Interviewer: The target is 2,4-dihydroxyhept-2-ene-1,7-dioic acid aldolase from Alphaproteobacteria, possibly one domain of it: MQEATTHFATDDGQKYLTQLCKHFAHKIDVEQTGDRAELRFSCGTGYLQATPDGLSIRARSPGEADLDDTKSVIESHLLRFAFREEPGSLHWQAAG

The starting binder is an antibody Fv: VH: EVQLVQSGAEVKKPGESLKISCKGSGYTFTSHWIGWVRQMPGKGLEWMGIINPSNSDTRYSPSFQGQVTISADKSITTAYLQWSSLKASDTAMYYCARAQHPYVLAYWGQGTLVTVSS VL: DIVMTQTPLSSPVTLGQPASISCRSSQSVEGEYGDVFLSWLQQRPGQPPRLLIYDASNRASGVPDRFSGSGAGTDFTLKISRVEAEDVGVYYCMQELQFPITFGGGTKVEIK

A model of the two together, with the target as the first chain:
């Protein structure tokens, strides 16, 4: 399994967490408990946590190609929901 | 605040080379794709291609593949559109645009008019 | 390539009256997860294009609420509830689901 992490700085972390969960609820397996969520895609799993300063994301997948897909789907949807903040691309760090 | 400033109008002859520029400011240049769009006189918009300045990943419309070169120099926050040999049919307005989402063309440059005539 | 077809080509409108612009795609512009990759641009005479609507229905910053977008799948509509003089220009739909990014042919809105 390969992993990567990122953090999206925003005052609206919980709002975006909830939006992501609602958006995906009819498409994939979603678990949300308060300020935490798991988004289970065919290519991998996203582990999301809202904090006062933003939204922390860990992506986990079997291989590099699947990890890139998992990062891409989470990032693209988060940045769409945050369109009004004019966000740039997220900076992902490999975690092994 | 976000600004895309393009190089000035060009008057060229067929067969000449040309490189026009699009300088981004007011944002982190490497965090957004930059696209190029052609508009021939009195016509609609045509997507030419797009580049990710962080890694130079470049995607061309099939109609423009091999016809132009899209590039970027992140050290001076500038994207380029380049022809090795201009044709009269290249006469058009050329826009650069900064993407969001990541491909929604949300911010546009002022345009560069290129006129190619004998 | 996803072909985007706009109708009408020209929409002459009396000031204060509504305008409606249609965009149809040759295949769905909805992504794997149900997102809609459809945007609307406005190009006023002599100006660069300007983003009006993203995700089919979301207004970009600074866009008046008389502009609204709707639609799903392959059929989309841009409406101007009350056309003002500043709304004169050409309107384009754009899909960004897949490369190449493609535009509709444009609809000219003008005051009659």
């Amino acid at each position: 399994m390969q992993e990567a992490t990122t953090h999206f700085a925003t005052d609206d972390g919980q709002k975006y967490l909830t939006q992501l969960c609602k958006h995906f609820a009819h498409k994939i397996d979603v678990e949300q408990t308060g300020d935490r969520a798991e988004l289970r895609f065919s290519c991998g799993t996203g582990y999301l946590q809202a904090t006062p300063d933003g939204l922390s994301i860990r992506a986990r997948s079997p291989g590099e190609a699947d990890l890139d897909d998992t990062k891409s789907v989470i990032e693209s949807h988060l940045l769409r929901f945050a369109f009004r903040e004019e966000p740039g691309s997220l900076h992902w760090q490999a975690a092994g | 605040e976000v600004q895309l400033v393009q190089s000035g109008a060009e008057v060229k002859k067929p067969g000449e080379s040309l490189k026009i520029s699009c300088k981004g400011s007011g944002y982190t240049f490497t965090s957004h794709w930059i696209g190029w769009v052609r508009q021939m006189p009195g016509k609609g918009l045509e997507w030419m291609g797009i580049i990710n300045p962080s890694n130079s990943d470049t995607r061309y419309s099939p109609s423009f593949q091999g016809q132009v070169t899209i590039s970027a120099d992140k050290s001076i926050t500038t994207a380029y559109l380049q022809w090795s040999s201009l044709k009269a049919s290249d006469t058009a307005m050329y826009y650069c645009a900064r993407a969001q989402h990541p491909y929604v063309l949300a911010y546009w440059g002022q345009g560069t008019l290129v006129t190619v005539s004998s | 390539d996803i072909v985007m077809t706009q109708t009408p080509l020209s929409s002459p409108v009396t000031l204060g009256q509504p305008a409606s612009i249609s965009c149809r795609s040759s295949q769905s512009v909805e992504g794997e997860y149900g997102d809609v990759f459809l945007s609307w641009l406005q190009q006023r005479p002599g100006q660069p294009p300007r983003l009006l609507i993203y995700d089919a229905s979301n207004r970009a910053s600074g866009v008046p609420d008389r502009f609204s977008g709707s639609g799903a799948g392959t059929d989309f509509t841009l409406k101007i509830s009350r056309v003002e003089a500043e709304d004169v220009g050409v309107y384009y739909c754009m899909q960004e689901l897949q490369f190449p990014i493609t535009f509709g042919g444009g609809t000219k809105v003008e005051i009659k």

Where does it sit?

Designer: Across target helices carrying His23, His77, Arg80 and Phe83, and a loop including Glu86, Gly88 and Ser89. Numbering is sequential along each chain, and binder residues are marked heavy or light. All structures and outcomes here are computed predictions, not measurements.

Interviewer: With the start as the running best, what does heavy His32Trp/light Tyr54Trp do?

Designer: It is predicted to be strongly deleterious. Heavy His32 lies against target Gly88, and light Tyr54 against target Phe83. The variant has no reliable placement; the larger rings may crowd the interface, but their effects cannot be separated.

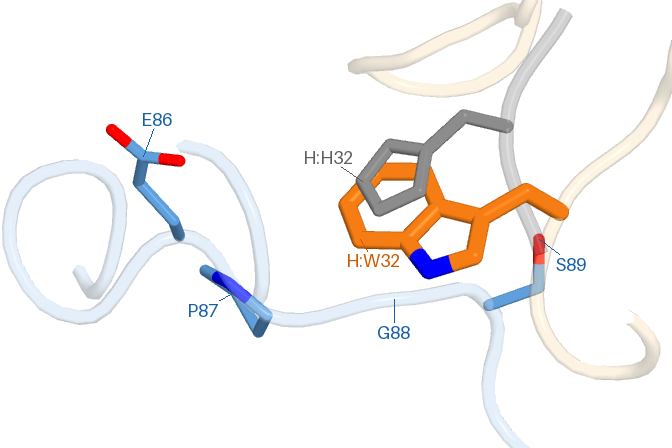
Heavy His32Trp near target Glu86 to Ser89, with the old side chain gray, the new orange and the target blue. Only one of the repeated predictions is pictured each time, with dashes for its possible hydrogen bonds; the text counts only contacts that most of the models share.

Interviewer: And light Glu32Val?

Designer: It is a poorer predicted binder. The glutamate has no consistent target contact and the variant's pose is uncertain, so contacts don't explain this.

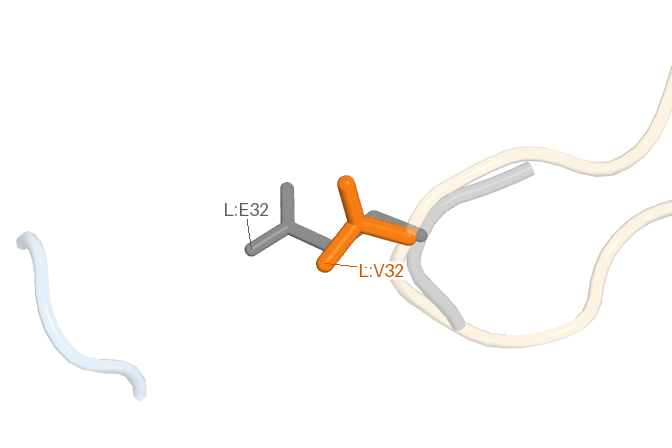
Light Glu32Val, with no target residue close enough to draw.

Interviewer: What about heavy Gln100Trp/light Tyr54Trp?

Designer: This is predicted to diminish binding. Heavy Gln100 hydrogen-bonds to the target's Phe83 backbone and touches Phe83 and Glu86. Tryptophan loses that bond and rests against target Leu79, Arg80 and Phe83, while light position 54 trades Phe83 for Arg80. Heavy His101 and light Tyr33 also lose contacts, suggesting that the bulk disturbs the wider fit.

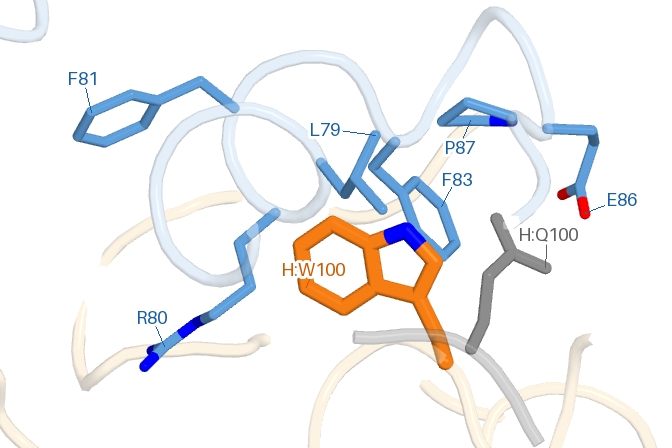
Heavy Gln100Trp with target Leu79, Arg80, Phe83 and Glu86.

Interviewer: How does light Tyr33Val fare?

Designer: It is a far poorer predicted binder. The tyrosine nestles against target Phe24, Phe41, Val73 and His77, with its backbone bonded to His23. Valine is probably too short to fill this largely hydrophobic patch, though the variant cannot be placed confidently.

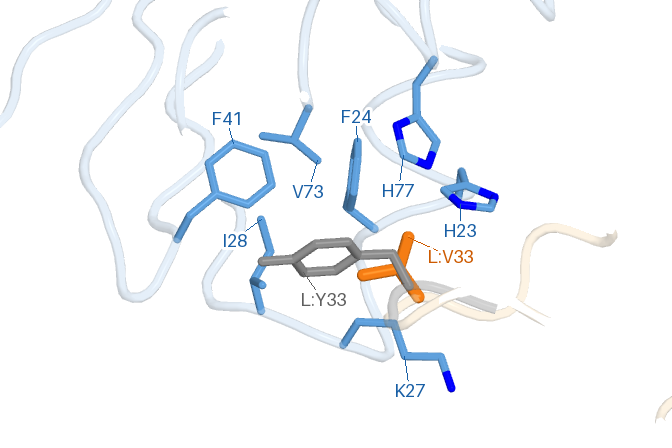
Light Tyr33Val laid onto the earlier pose, with target Phe24, Phe41, Val73 and His77.

Interviewer: And light Asp55Asn/Arg59Lys?

Designer: The pair is predicted to diminish binding sharply. Light Asp55 forms a salt bridge with target Arg80, and the light Arg59 backbone bonds to target Arg84. No dependable pose emerges. Losing the negative charge is a plausible cause, but it isn't isolated here.

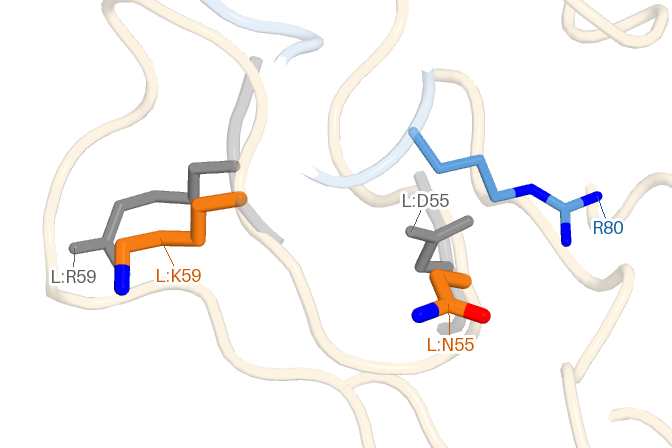
Light Asp55Asn/Arg59Lys with target Arg80.

Interviewer: What happens with light Tyr33Val/Gly34Lys?

Designer: It is predicted to be highly deleterious. The aromatic ring goes, and a glycine that grazes target Lys27 becomes positively charged. Repulsion is possible, but the geometry is unresolved, and the valine alone already fares badly.

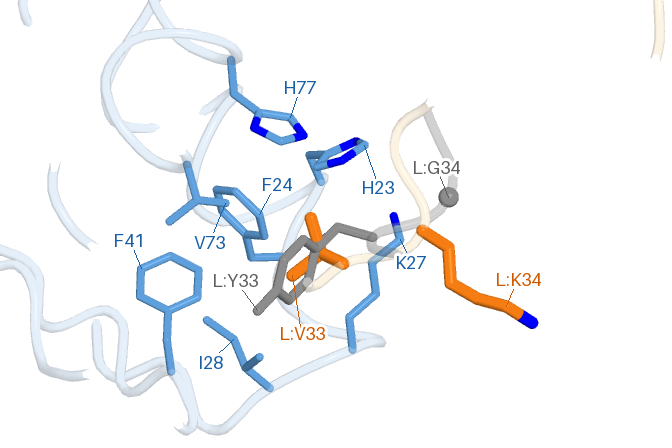
Light Tyr33Val/Gly34Lys with target Phe24, Lys27 and Phe41.

Interviewer: And heavy Ser31Ala/light Gly34Thr?

Designer: That is a much poorer predicted binder. Heavy Ser31 touches target Gly88 and bonds to target Ser89 through backbone atoms, which alanine retains. Branched threonine might strain the light loop, but without a trustworthy pose the cause stays open.

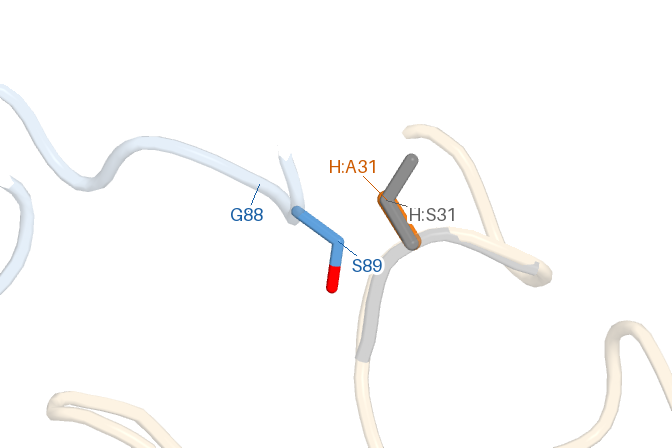
Heavy Ser31Ala laid onto the earlier pose, with target Gly88 and Ser89.

Interviewer: What about heavy Ser31Leu/light Tyr54Trp?

Designer: It is predicted to be deleterious. A greasy side chain replaces serine beside the target's Gly88 and Ser89, and the ring facing target Phe83 grows. Either could fit poorly; the new contacts are uncertain.

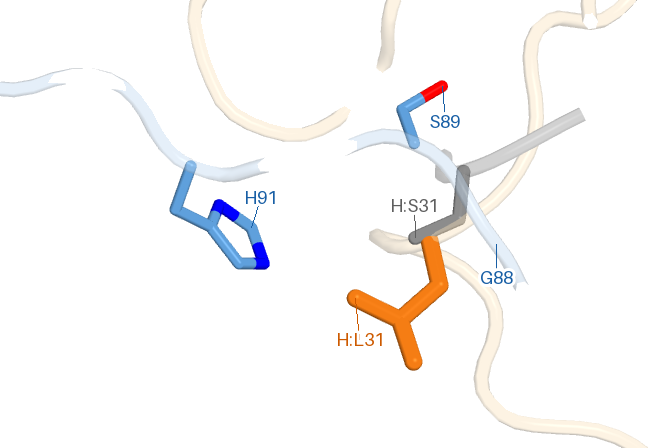
Heavy Ser31Leu with target Gly88, Ser89 and His91.

Interviewer: And light Asp55Met?

Designer: This edit is predicted to diminish binding greatly. The variant has no settled pose, but methionine cannot form the salt bridge to target Arg80. Like the asparagine variant, it suggests that the charge matters.

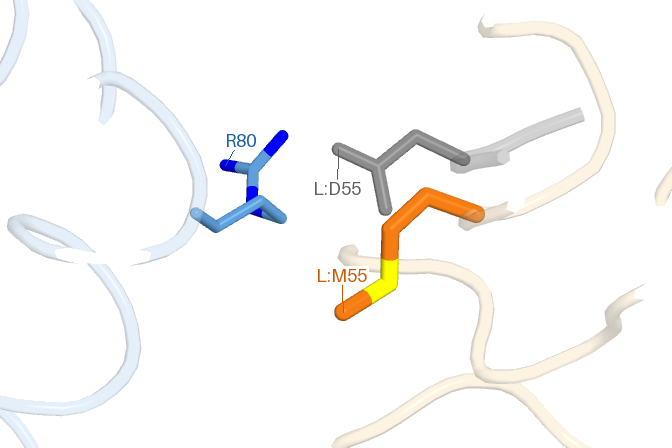
Light Asp55Met with target Arg80.

Interviewer: How about light Tyr33Gln/Gly34Arg?

Designer: It is a far poorer predicted binder. Polar glutamine presumably substitutes badly for a ring against the target's phenylalanines, and arginine may repel target Lys27. The placement is too uncertain to confirm either.

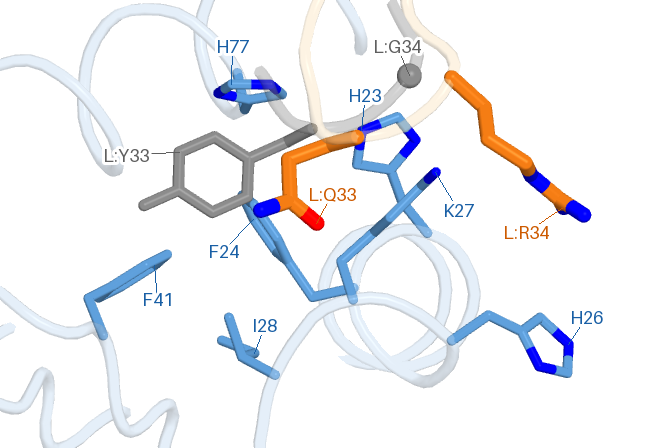
Light Tyr33Gln/Gly34Arg laid onto the earlier pose, with target Phe24, Lys27 and Phe41.

Interviewer: What does heavy His101Glu do?

Designer: It is predicted to be strongly deleterious. The histidine lies against target Arg80 and Phe83. An acid near arginine might seem attractive, yet no convincing pose results. Perhaps ring packing matters more here than charge pairing.

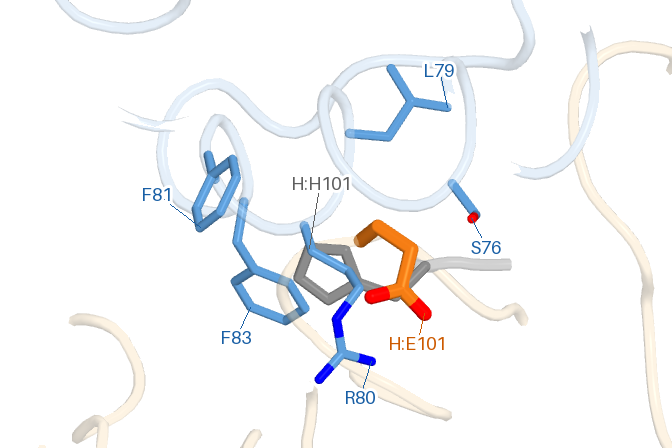
Heavy His101Glu laid onto the earlier pose, with target Leu79, Arg80 and Phe83.

Interviewer: And light Tyr33His/Gly34His?

Designer: The pair is predicted to diminish binding severely. Histidine is smaller and more polar than tyrosine, so it may cover the hydrophobic patch poorly, while the second histidine adds bulk near target Lys27. Neither can be positioned reliably.

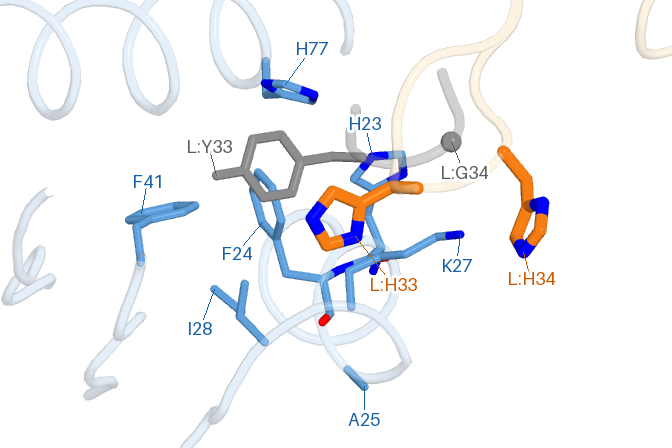
Light Tyr33His/Gly34His laid onto the earlier pose, with target Phe24, Lys27 and Phe41.

Interviewer: What about heavy Ala106Leu?

Designer: It is predicted to be beneficial and becomes the running best. Alanine only brushes target Phe83, whereas leucine presses against Phe83 and Glu86. Heavy His101 trades target Phe83 for Ser76 and Leu79, and heavy Gln100 loses its hydrogen bond. The fuller packing apparently outweighs those losses.

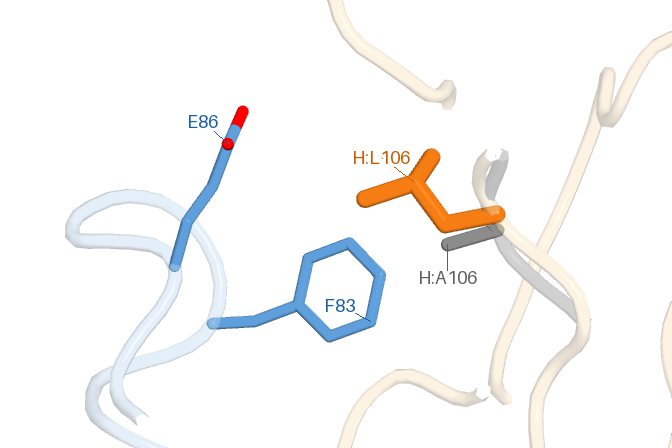
Heavy Ala106Leu with target Phe83 and Glu86.

Interviewer: And heavy Ser31Asp/light Gly34Asp?

Designer: This is predicted to boost binding, and both edits carry forward. Heavy Asp31 keeps the contact with target Gly88 and the backbone bond to Ser89. Light Asp34 forms a salt bridge with target Lys27, which glycine hardly reaches. That bridge is the likelier contributor, though neither edit appears alone.

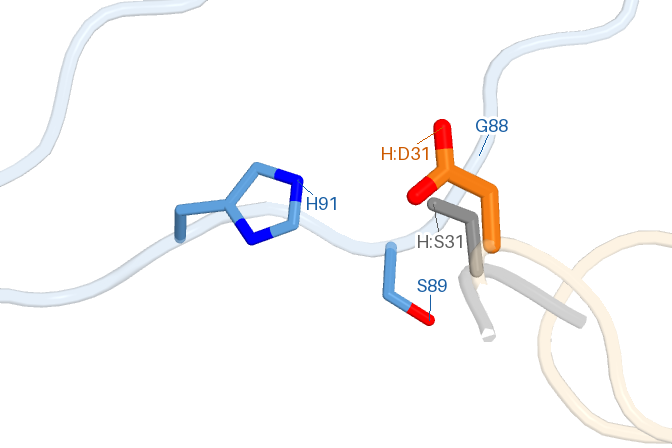
Heavy Ser31Asp with target Gly88, Ser89 and His91.

Interviewer: How does light Tyr33Ser/Asp35Asn fare?

Designer: It is a much poorer predicted binder than the running best. Serine keeps the backbone bond to target His23 and bonds to His77, but abandons Phe24, Lys27, Phe41 and Val73. Light Asp35 bonds to both target histidines and pairs with Arg80; asparagine only skims them. A new salt bridge from light Glu96 to target Arg80 evidently cannot compensate.

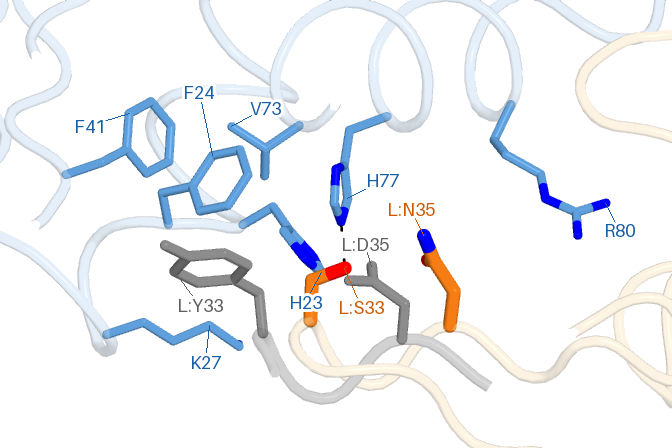
Light Tyr33Ser/Asp35Asn with target His23, Phe24, His77 and Arg80.

Interviewer: What about heavy Ser54Arg/light Phe37Tyr?

Designer: It is a better predicted binder, and both edits join the running best. Heavy Ser54 has no stable contact, but the longer arginine hydrogen-bonds to target His91 and the Ser89 and Leu90 backbones. Either ring at light position 37 rests against target Arg80, and light Asp35 loses its bond to target His23. The arginine's reach plausibly explains the gain, though the tyrosine may contribute.

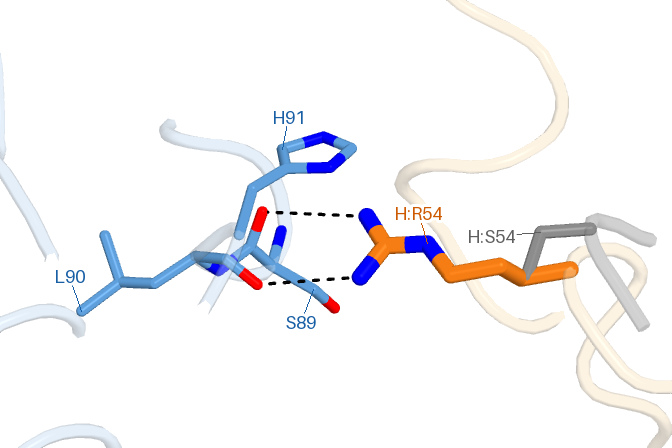
Heavy Ser54Arg with target Ser89, Leu90 and His91.

Interviewer: And heavy Asp31Leu?

Designer: It is predicted to be strongly deleterious. In the running best, the aspartate also hydrogen-bonds to target His91. Leucine keeps the backbone bonds to target Ser89 but merely touches His91, and heavy Arg54 loses its hydrogen bonds to that loop. The aspartate may therefore help organize a shared polar network.

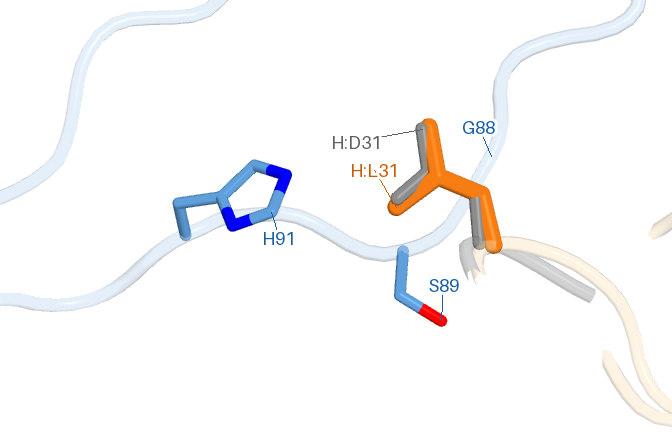
Heavy Asp31Leu with target Gly88, Ser89 and His91.

Interviewer: Which design is best overall?

Designer: The one with heavy Ser31Asp/Ser54Arg/Ala106Leu and light Gly34Asp/Phe37Tyr. It is a far better predicted binder than the start, with a confidently modelled interface: VH: EVQLVQSGAEVKKPGESLKISCKGSGYTFTDHWIGWVRQMPGKGLEWMGIINPRNSDTRYSPSFQGQVTISADKSITTAYLQWSSLKASDTAMYYCARAQHPYVLLYWGQGTLVTVSS VL: DIVMTQTPLSSPVTLGQPASISCRSSQSVEGEYDDVYLSWLQQRPGQPPRLLIYDASNRASGVPDRFSGSGAGTDFTLKISRVEAEDVGVYYCMQELQFPITFGGGTKVEIK

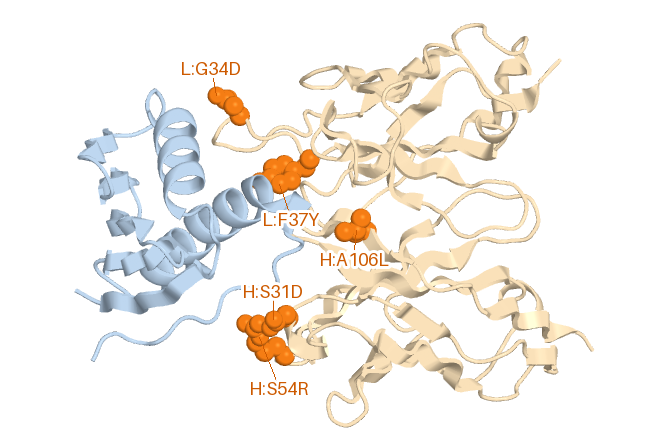
The final complex, with the target pale blue, the binder pale orange and side chains differing from the start as orange spheres.

Interviewer: What does this target want from a binder?

Designer: The predictions favor a large aromatic, light Tyr33, on the target's Phe24, Phe41 and Val73 patch, and snug packing around target Phe83 from heavy Val104, heavy Leu106, light Leu51 and light Tyr54. They favor acids in specific places: light Asp55 at target Arg80, light Asp34 at target Lys27 and light Asp35 at target His77. Along the target's Ser89 to His91 loop, they prefer the hydrogen bonding of heavy Asp31 and heavy Arg54.

They disfavor shrinking light Tyr33, neutralizing light Asp55, valine at light 32, leucine at heavy 31 and glutamate at heavy 101. Tryptophans around target Phe83 and positive charges at light 34 also look unfavorable, although that evidence, like the support for light Asp34, light Asp35 and heavy Arg54, comes from combined edits.